The target is a GAF domain-containing protein from Acidihalobacter: MSYDADFISRLIDASALIERHKSLDDAMGELAKMTAQLLSAERSSIMLLGEDEARDDIPAEATLRVYAHYGTMPKVAYEVATRINEGVSGHVAATGEPLLIPDIAQSSFAGKSRRRSGRGGSLISVPIRLGGKIIGVINVSNRTGGGSFTTRDLDLLNVFSMFMGQSIHVAQLQNVLRSRFLQLALALEHKSGGSRDTPLSPDPVHLAKIVAKTIYRNSRRAGSVPARSWGWPPR

The starting design is an 80-residue minibinder: MKKTSKELYKEAKKVVSTPPEGDDIESVRKKIKEYDKIRDEIYEKIESGDFEDLRQLIHLLLLSSVMSKYLEQKLKKLKK

Co-folded model of the target and the binder:
Amino acid sequence: MSYDADFISRLIDASALIERHKSLDDAMGELAKMTAQLLSAERSSIMLLGEDEARDDIPAEATLRVYAHYGTMPKVAYEVATRINEGVSGHVAATGEPLLIPDIAQSSFAGKSRRRSGRGGSLISVPIRLGGKIIGVINVSNRTGGGSFTTRDLDLLNVFSMFMGQSIHVAQLQNVLRSRFLQLALALEHKSGGSRDTPLSPDPVHLAKIVAKTIYRNSRRAGSVPARSWGWPPR
Amino acid sequence: MKKTSKELYKEAKKVVSTPPEGDDIESVRKKIKEYDKIRDEIYEKIESGDFEDLRQLIHLLLLSSVMSKYLEQKLKKLKK
């Protein structure tokens, strides 16, 4: 194991980043930047599967789209979806296995990436999981100063991706709880005409206990609970 | 014994920062047990309200959960 205090501190910072933002979309650009910095890489991207299709399996027609990036990327990359099993990212989404490529130009994926201009260099791609289901892929490429990423780099990115998936889950739960308390508060104002002694925002300690219970229960289960993917719970 | 939340925070950071003693099945299992113990203690502090910095405890709970899952995946590969 090669984790040190600096890596641990960066994971804590990423969790705090996700909690500070009102939505995941706002945080994604900063997460992509943190990912590239974590591995001293020139580029990173975060790609997600379509959110309307939250399921227990990935359909054959499922596609990945770039939601955030760091570094140089063609504008068309945001407009082009990657099919499952297409290129490096599609392969990782299909298999669920992290992949390290020391040099993409010397690999079986040479010429298959639509987001690369045929440049060589090292690439890491790892799945993002939410509740055991793949919701996306993180890609990191072109080590600053050259050379290949190592198996240690792959392990670090994979742990970061697992941490990010759990942090997304926690943030979505907090957002749902806040929304329900707001809806209840509005209903009470309409009915009673002014019960102003009830705090209408959730008690932060109460929310934190619910979040902690969710994390704890999920960490104690050996197998995945299949029901809820990244769209948990419904809006 | 009543660890303070600060004492538990220091202990939990040490557990997550320290690797397994080896790459063998027994070393990995021992580390997973350390994570289990820390998660139980953190959760108990949160449930009882006996803490000074709830945010730090939640971050450590999340981190120890992720690290434990990573080691469980490694354990499965070692058993192949």

The site spans the target's N-terminus and adjoining helix (Met1 to Glu19), a helical stretch from Asp155 to Gln166, and the region from Val205 to Arg220. All structures and binding outcomes here are computational predictions, plausible guesses rather than measured results. The starting design has no reliable modelled pose.

Q: What does histidine 59 to arginine do?

A: The modelled interaction gets stronger. The binder now settles into a pose, with Arg59 in its third helix hydrogen bonding to the target's Ser15, plausibly thanks to arginine's longer reach. This becomes the running best.

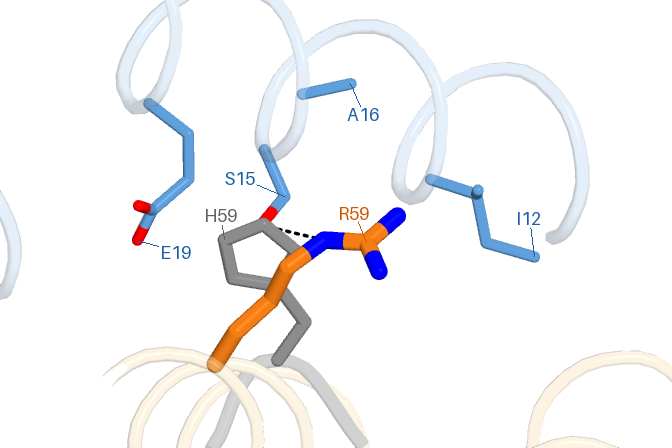
Histidine 59 to arginine near target Ser15 and Glu19, with the old side chain gray, the new one orange and target residues blue. Dashes in these pictures mark polar contacts in a single prediction; the discussion ignores those that don't recur across predictions.

Q: What about isoleucine 32 to tryptophan with leucine 75 to phenylalanine?

A: Predicted affinity is lower, and the pose becomes uncertain. Neither original residue, in the second and third helices respectively, touches the target consistently, so contacts do not explain the loss. Both replacements are dropped.

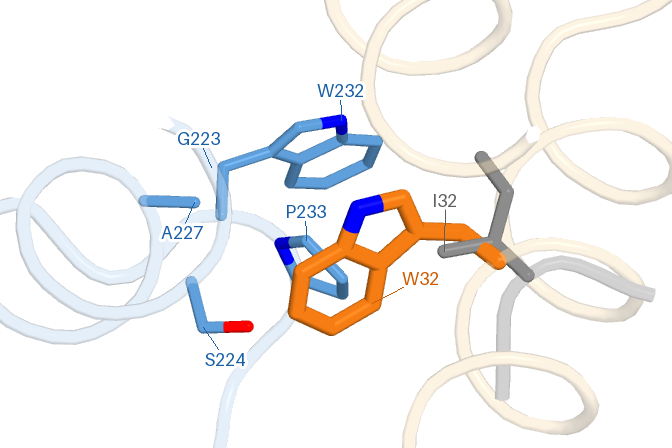
Isoleucine 32 to tryptophan, with target Ala227, Trp232 and Pro233.

Q: How do tyrosine 43 to aspartate and leucine 61 to valine fare?

A: The variant is expected to be a weaker binder and is discarded. In the running best, second-helix Tyr43 and third-helix Leu61 both rest against the target's Ala212 and Tyr216. The variant has no dependable pose, perhaps because its shorter side chains, one charged, cover that patch poorly.

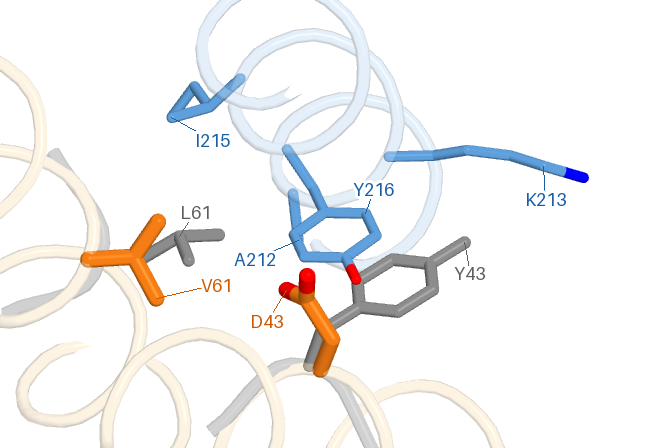
Tyrosine 43 to aspartate and leucine 61 to valine, overlaid on the earlier pose beside target Ala212 and Tyr216.

Q: What follows from leucine 62 to lysine with glutamate 72 to glutamine?

A: Predicted affinity is higher, and both third-helix replacements are kept. Lys62 retains leucine's contacts with the target's Phe163, Gln166 and Ile215 and adds a salt bridge to Glu19. Position 72 has no lasting contact either way. The bridge may help, but the pose also shifts, bringing the binder's Pro19 and Pro20 against the target's N-terminal region.

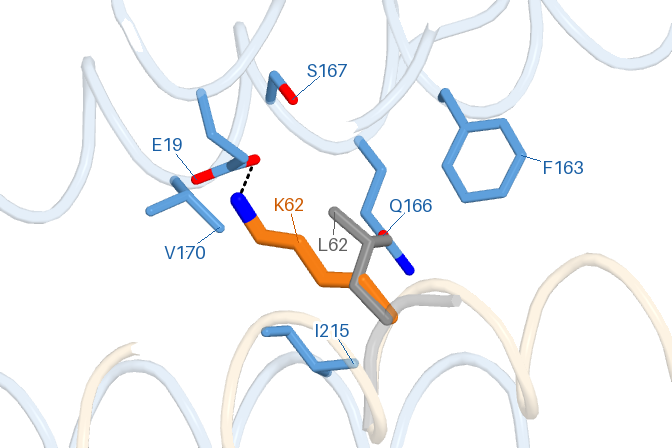
Leucine 62 to lysine among target Glu19, Phe163, Gln166 and Ile215.

Q: And tyrosine 43 to isoleucine with isoleucine 58 to tyrosine?

A: This design is far less likely to bind, by the model, and is dropped. Its pose is unresolved. It gives up the ring that lies on target Tyr216 and puts a bulky one where third-helix Ile58 meets target Ala208. Either could be responsible.

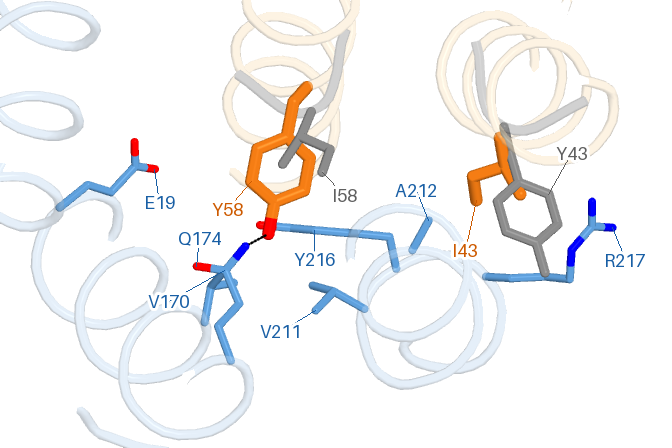
Isoleucine 58 to tyrosine and tyrosine 43 to isoleucine, with target Val211, Ala212 and Tyr216.

Q: What comes of tyrosine 43 to tryptophan with lysine 74 to serine?

A: The modelled interaction gets weaker, so neither stays. Trp43 reaches the same target residues as tyrosine, and third-helix position 74 only grazes the target before and after. The binder's Pro19 loses the target's Asp4 and Ile8, but the cause of the decline is unclear.

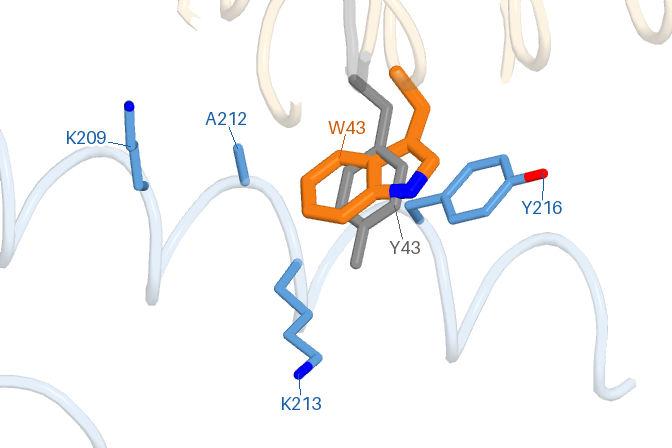
Tyrosine 43 to tryptophan beside target Ala212, Lys213 and Tyr216.

Q: How does the binder take aspartate 23 to lysine with glutamine 73 to phenylalanine?

A: Predicted affinity falls, and the running best stands. Asp23, in a binder loop, hydrogen bonds to the backbone of target Met1, whereas lysine makes no stable contact. Third-helix position 73 merely trades a glancing touch on target Met162 for one on Glu97.

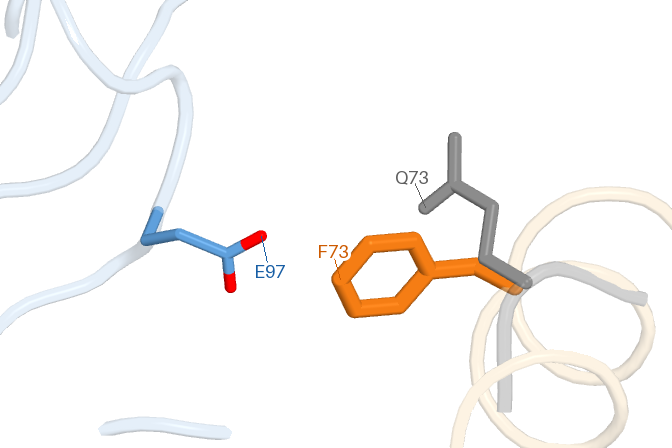
Glutamine 73 to phenylalanine near target Glu97, with the old binder overlaid on the new pose.

Q: What about aspartate 23 to asparagine with leucine 71 to asparagine?

A: A weaker binder is expected, and the pair is set aside. Asn23 preserves the hydrogen bond to target Met1 but not the packing. In the third helix, Asn71 gives up leucine's contact with target Tyr3, so lost nonpolar packing may be the cost.

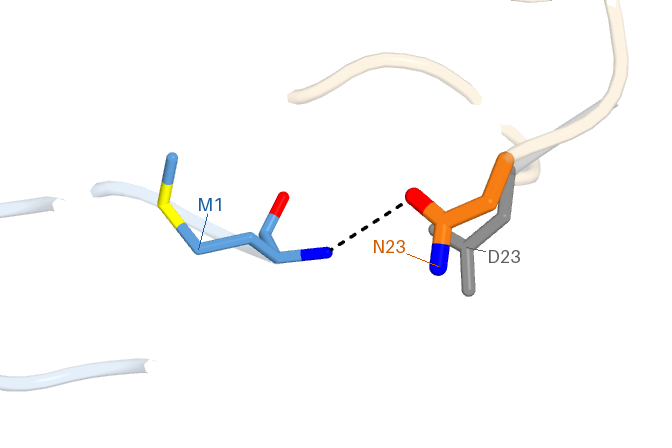
Aspartate 23 to asparagine near target Met1, with the old binder overlaid on the new pose.

Q: What do isoleucine 58 to phenylalanine and tyrosine 70 to leucine do?

A: Predicted affinity is much lower, and neither is kept. No trustworthy pose remains. A ring at 58 again accompanies a large loss, suggesting crowding, but the variant also removes the third-helix tyrosine that lies against target Tyr3 and Val159.

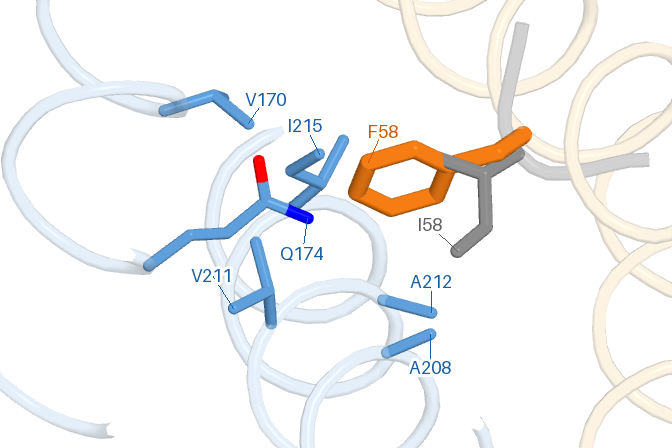
Isoleucine 58 to phenylalanine near target Ala208, Val211 and Ala212.

Q: How do aspartate 23 to glutamate and leucine 63 to glutamine fare?

A: The modelled interaction gets far weaker, and both are rejected. Third-helix Leu63 sits against the target's Ile12, Ser15 and Phe163, a mostly greasy spot that probably suits a polar amide poorly. With no clear pose, the part played by the longer Glu23 is unknown.

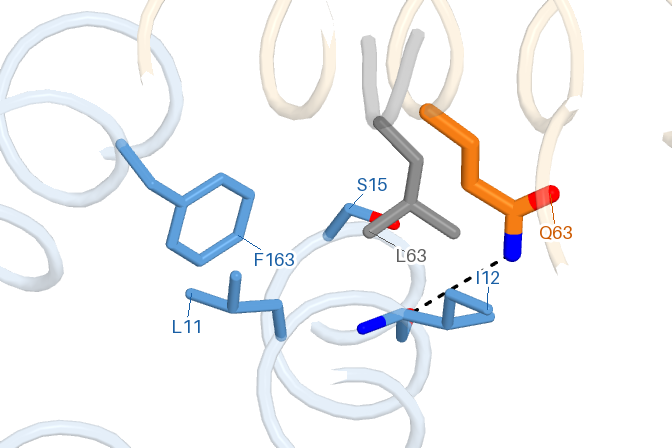
Leucine 63 to glutamine among target Leu11, Ile12, Ser15 and Phe163.

Q: What does glutamate 47 to aspartate do?

A: Predicted affinity is about the same, and the running best stays. Second-helix Glu47 has a backbone hydrogen bond with target Lys209, which Asp47 only brushes. That bond seems dispensable, or offset by new contacts elsewhere.

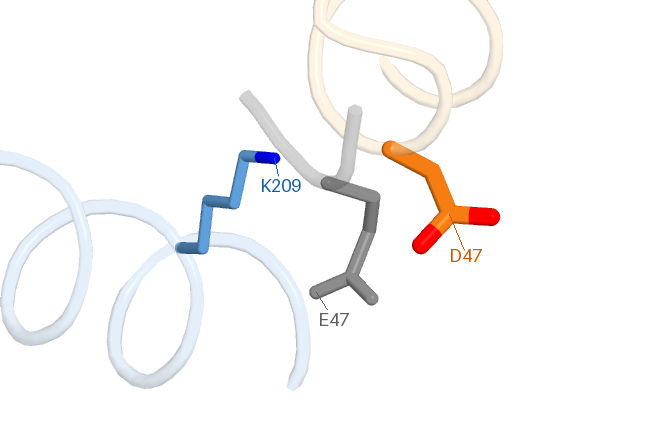
Glutamate 47 to aspartate beside target Lys209.

Q: And tyrosine 35 to methionine with arginine 39 to valine?

A: The modelled interaction is essentially unchanged, and the pair is not adopted. These second-helix replacements lose hydrogen bonds to target Tyr3 and the backbone of Tyr216, though Val39 still touches Tyr216. Neither bond appears essential.

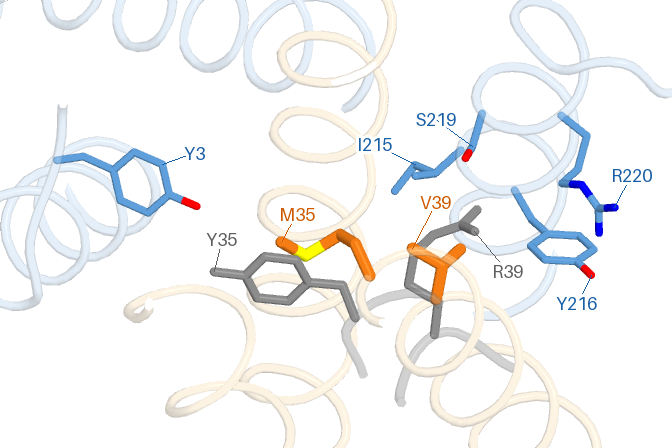
Arginine 39 to valine and tyrosine 35 to methionine, with target Tyr3, Tyr216 and Arg220.

Q: What comes of isoleucine 58 to leucine, leucine 63 to isoleucine and tyrosine 70 to phenylalanine?

A: The design is more likely to bind, by the model, and becomes the running best. Leu58 moves from target Ala208 to Val211 and Ala212. Ile63 trades target Ser15 for Ile8, keeping Ile12 and Phe163. Phe70 leaves target Tyr3 but spreads across Met1, Asp155, Asn158, Val159 and Met162. Better nonpolar fit is plausible, though no single replacement can be credited.

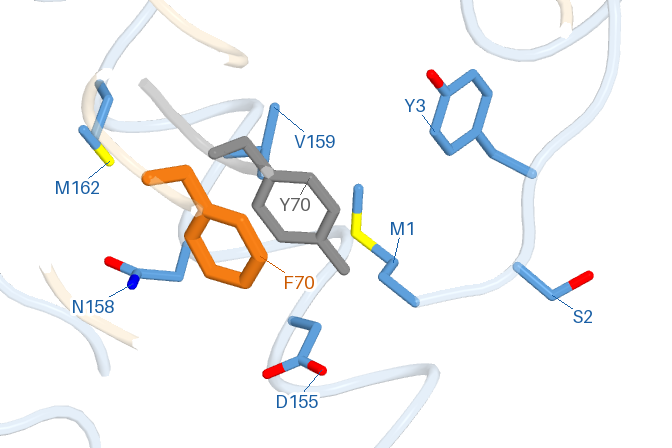
Tyrosine 70 to phenylalanine near target Met1, Asp155, Val159 and Met162.

Q: What about arginine 39 to methionine with phenylalanine 70 to tyrosine?

A: A stronger binder is expected, and both are carried forward. Met39 gives up arginine's hydrogen bonds but lies against target Tyr216 and Ser219 without a positive charge beside Arg220. The restored Tyr70 hydrogen bonds to target Asp155 and regains Tyr3. Either may help, and the gain comes even though the binder's Lys62 loses its salt bridge.

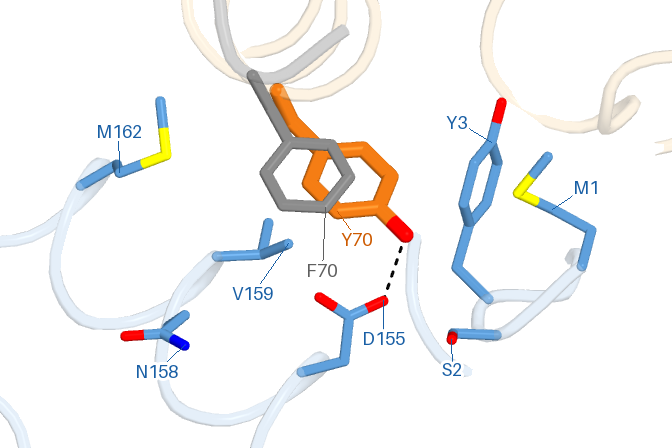
Phenylalanine 70 to tyrosine near target Tyr3, Asp155 and Met162.

Q: What follows from lysine 62 to methionine, isoleucine 63 to leucine and lysine 69 to histidine?

A: Predicted affinity drops sharply, and none is retained. The pose shifts. Met62 loses the backbone hydrogen bond with target Gln166 and the contact with Ile215, Leu63 swaps target Phe163 for Ser15, and third-helix His69 settles against target Met162. Leu63 serves in earlier running bests, so leucine there is not inherently unsuitable.

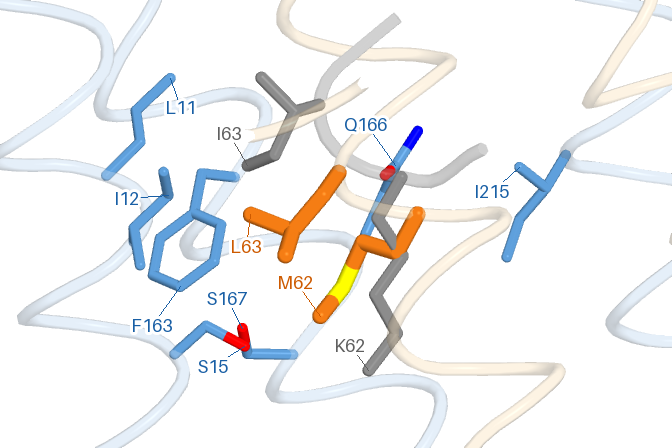
Lysine 62 to methionine and isoleucine 63 to leucine, with target Leu11, Phe163, Gln166 and Ile215.

Q: How do valine 16 to leucine and tyrosine 35 to leucine fare?

A: The modelled interaction gets stronger, giving a new running best. First-helix Leu16 touches target Ile8 as valine does, while Leu35 drops a faint contact with target Tyr3. The larger Leu16 may fit more snugly, but the contacts show no clear reason.

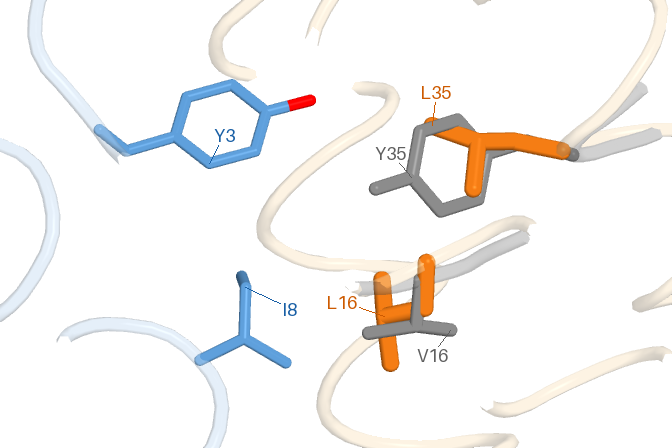
Valine 16 to leucine and tyrosine 35 to leucine, with target Tyr3 and Ile8.

Q: What do aspartate 36 to asparagine, tyrosine 70 to histidine and leucine 71 to lysine do?

A: The variant is less likely to bind, by the model, and is dropped. Second-helix Asn36 loses the salt bridge to target Arg220. His70 keeps the hydrogen bond to target Asp155 but no longer reaches Met1 or Tyr3, and Lys71 also leaves Met1. Any of these losses could contribute.

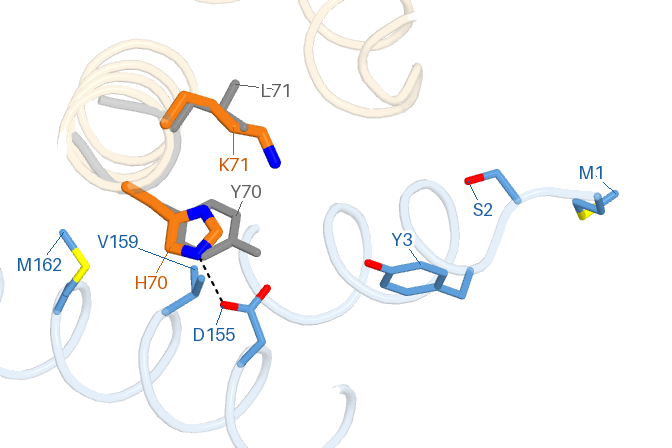
Tyrosine 70 to histidine and leucine 71 to lysine, with target Met1, Tyr3 and Asp155.

The overall best comes from the trial introducing Leu16 and Leu35, and has a confident pose and far higher predicted affinity than the start: MKKTSKELYKEAKKVLSTPPEGDDIESVRKKIKELDKIMDEIYEKIESGDFEDLRQLLRLLKISSVMSKYLQQKLKKLKK

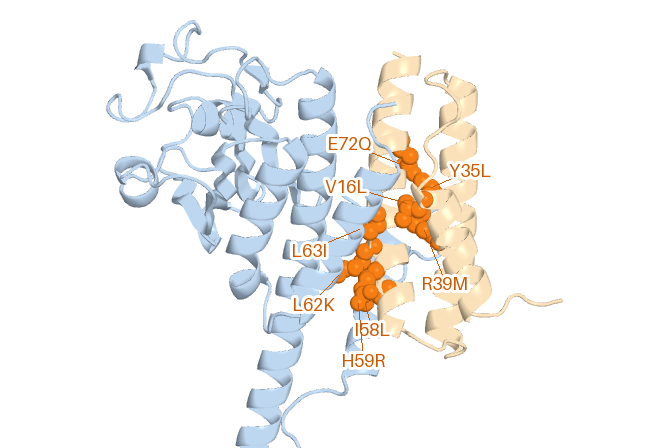
The final complex, with the target pale blue, the binder pale orange and side chains that differ from the start as orange spheres.

Q: What does this target want from a binder?

A: The predictions favor a nonpolar face with polar contacts around it. The binder's Tyr43, Leu58 and Leu61 cover target Ala212 and its neighbors, while Ile63, Val66 and Met67 cover the patch formed by target Ile8, Leu11, Val159 and Phe163. Binder Tyr70 supplies a broad ring and a hydrogen bond to target Asp155, and binder Pro19, Pro20, Asp23 and Leu71 hold the target's N-terminus.

Among charged residues, the model favors binder Arg59 near target Glu19, lysine at 62 beside target Gln166, and acidic Asp36 and Asp40 facing target Arg220, with neutral methionine at 39. Rings at 58, polar side chains at 63 or 71, and smaller residues at 43, 61 or 70 look best avoided, though each of these warnings rests on replacements tried in combination.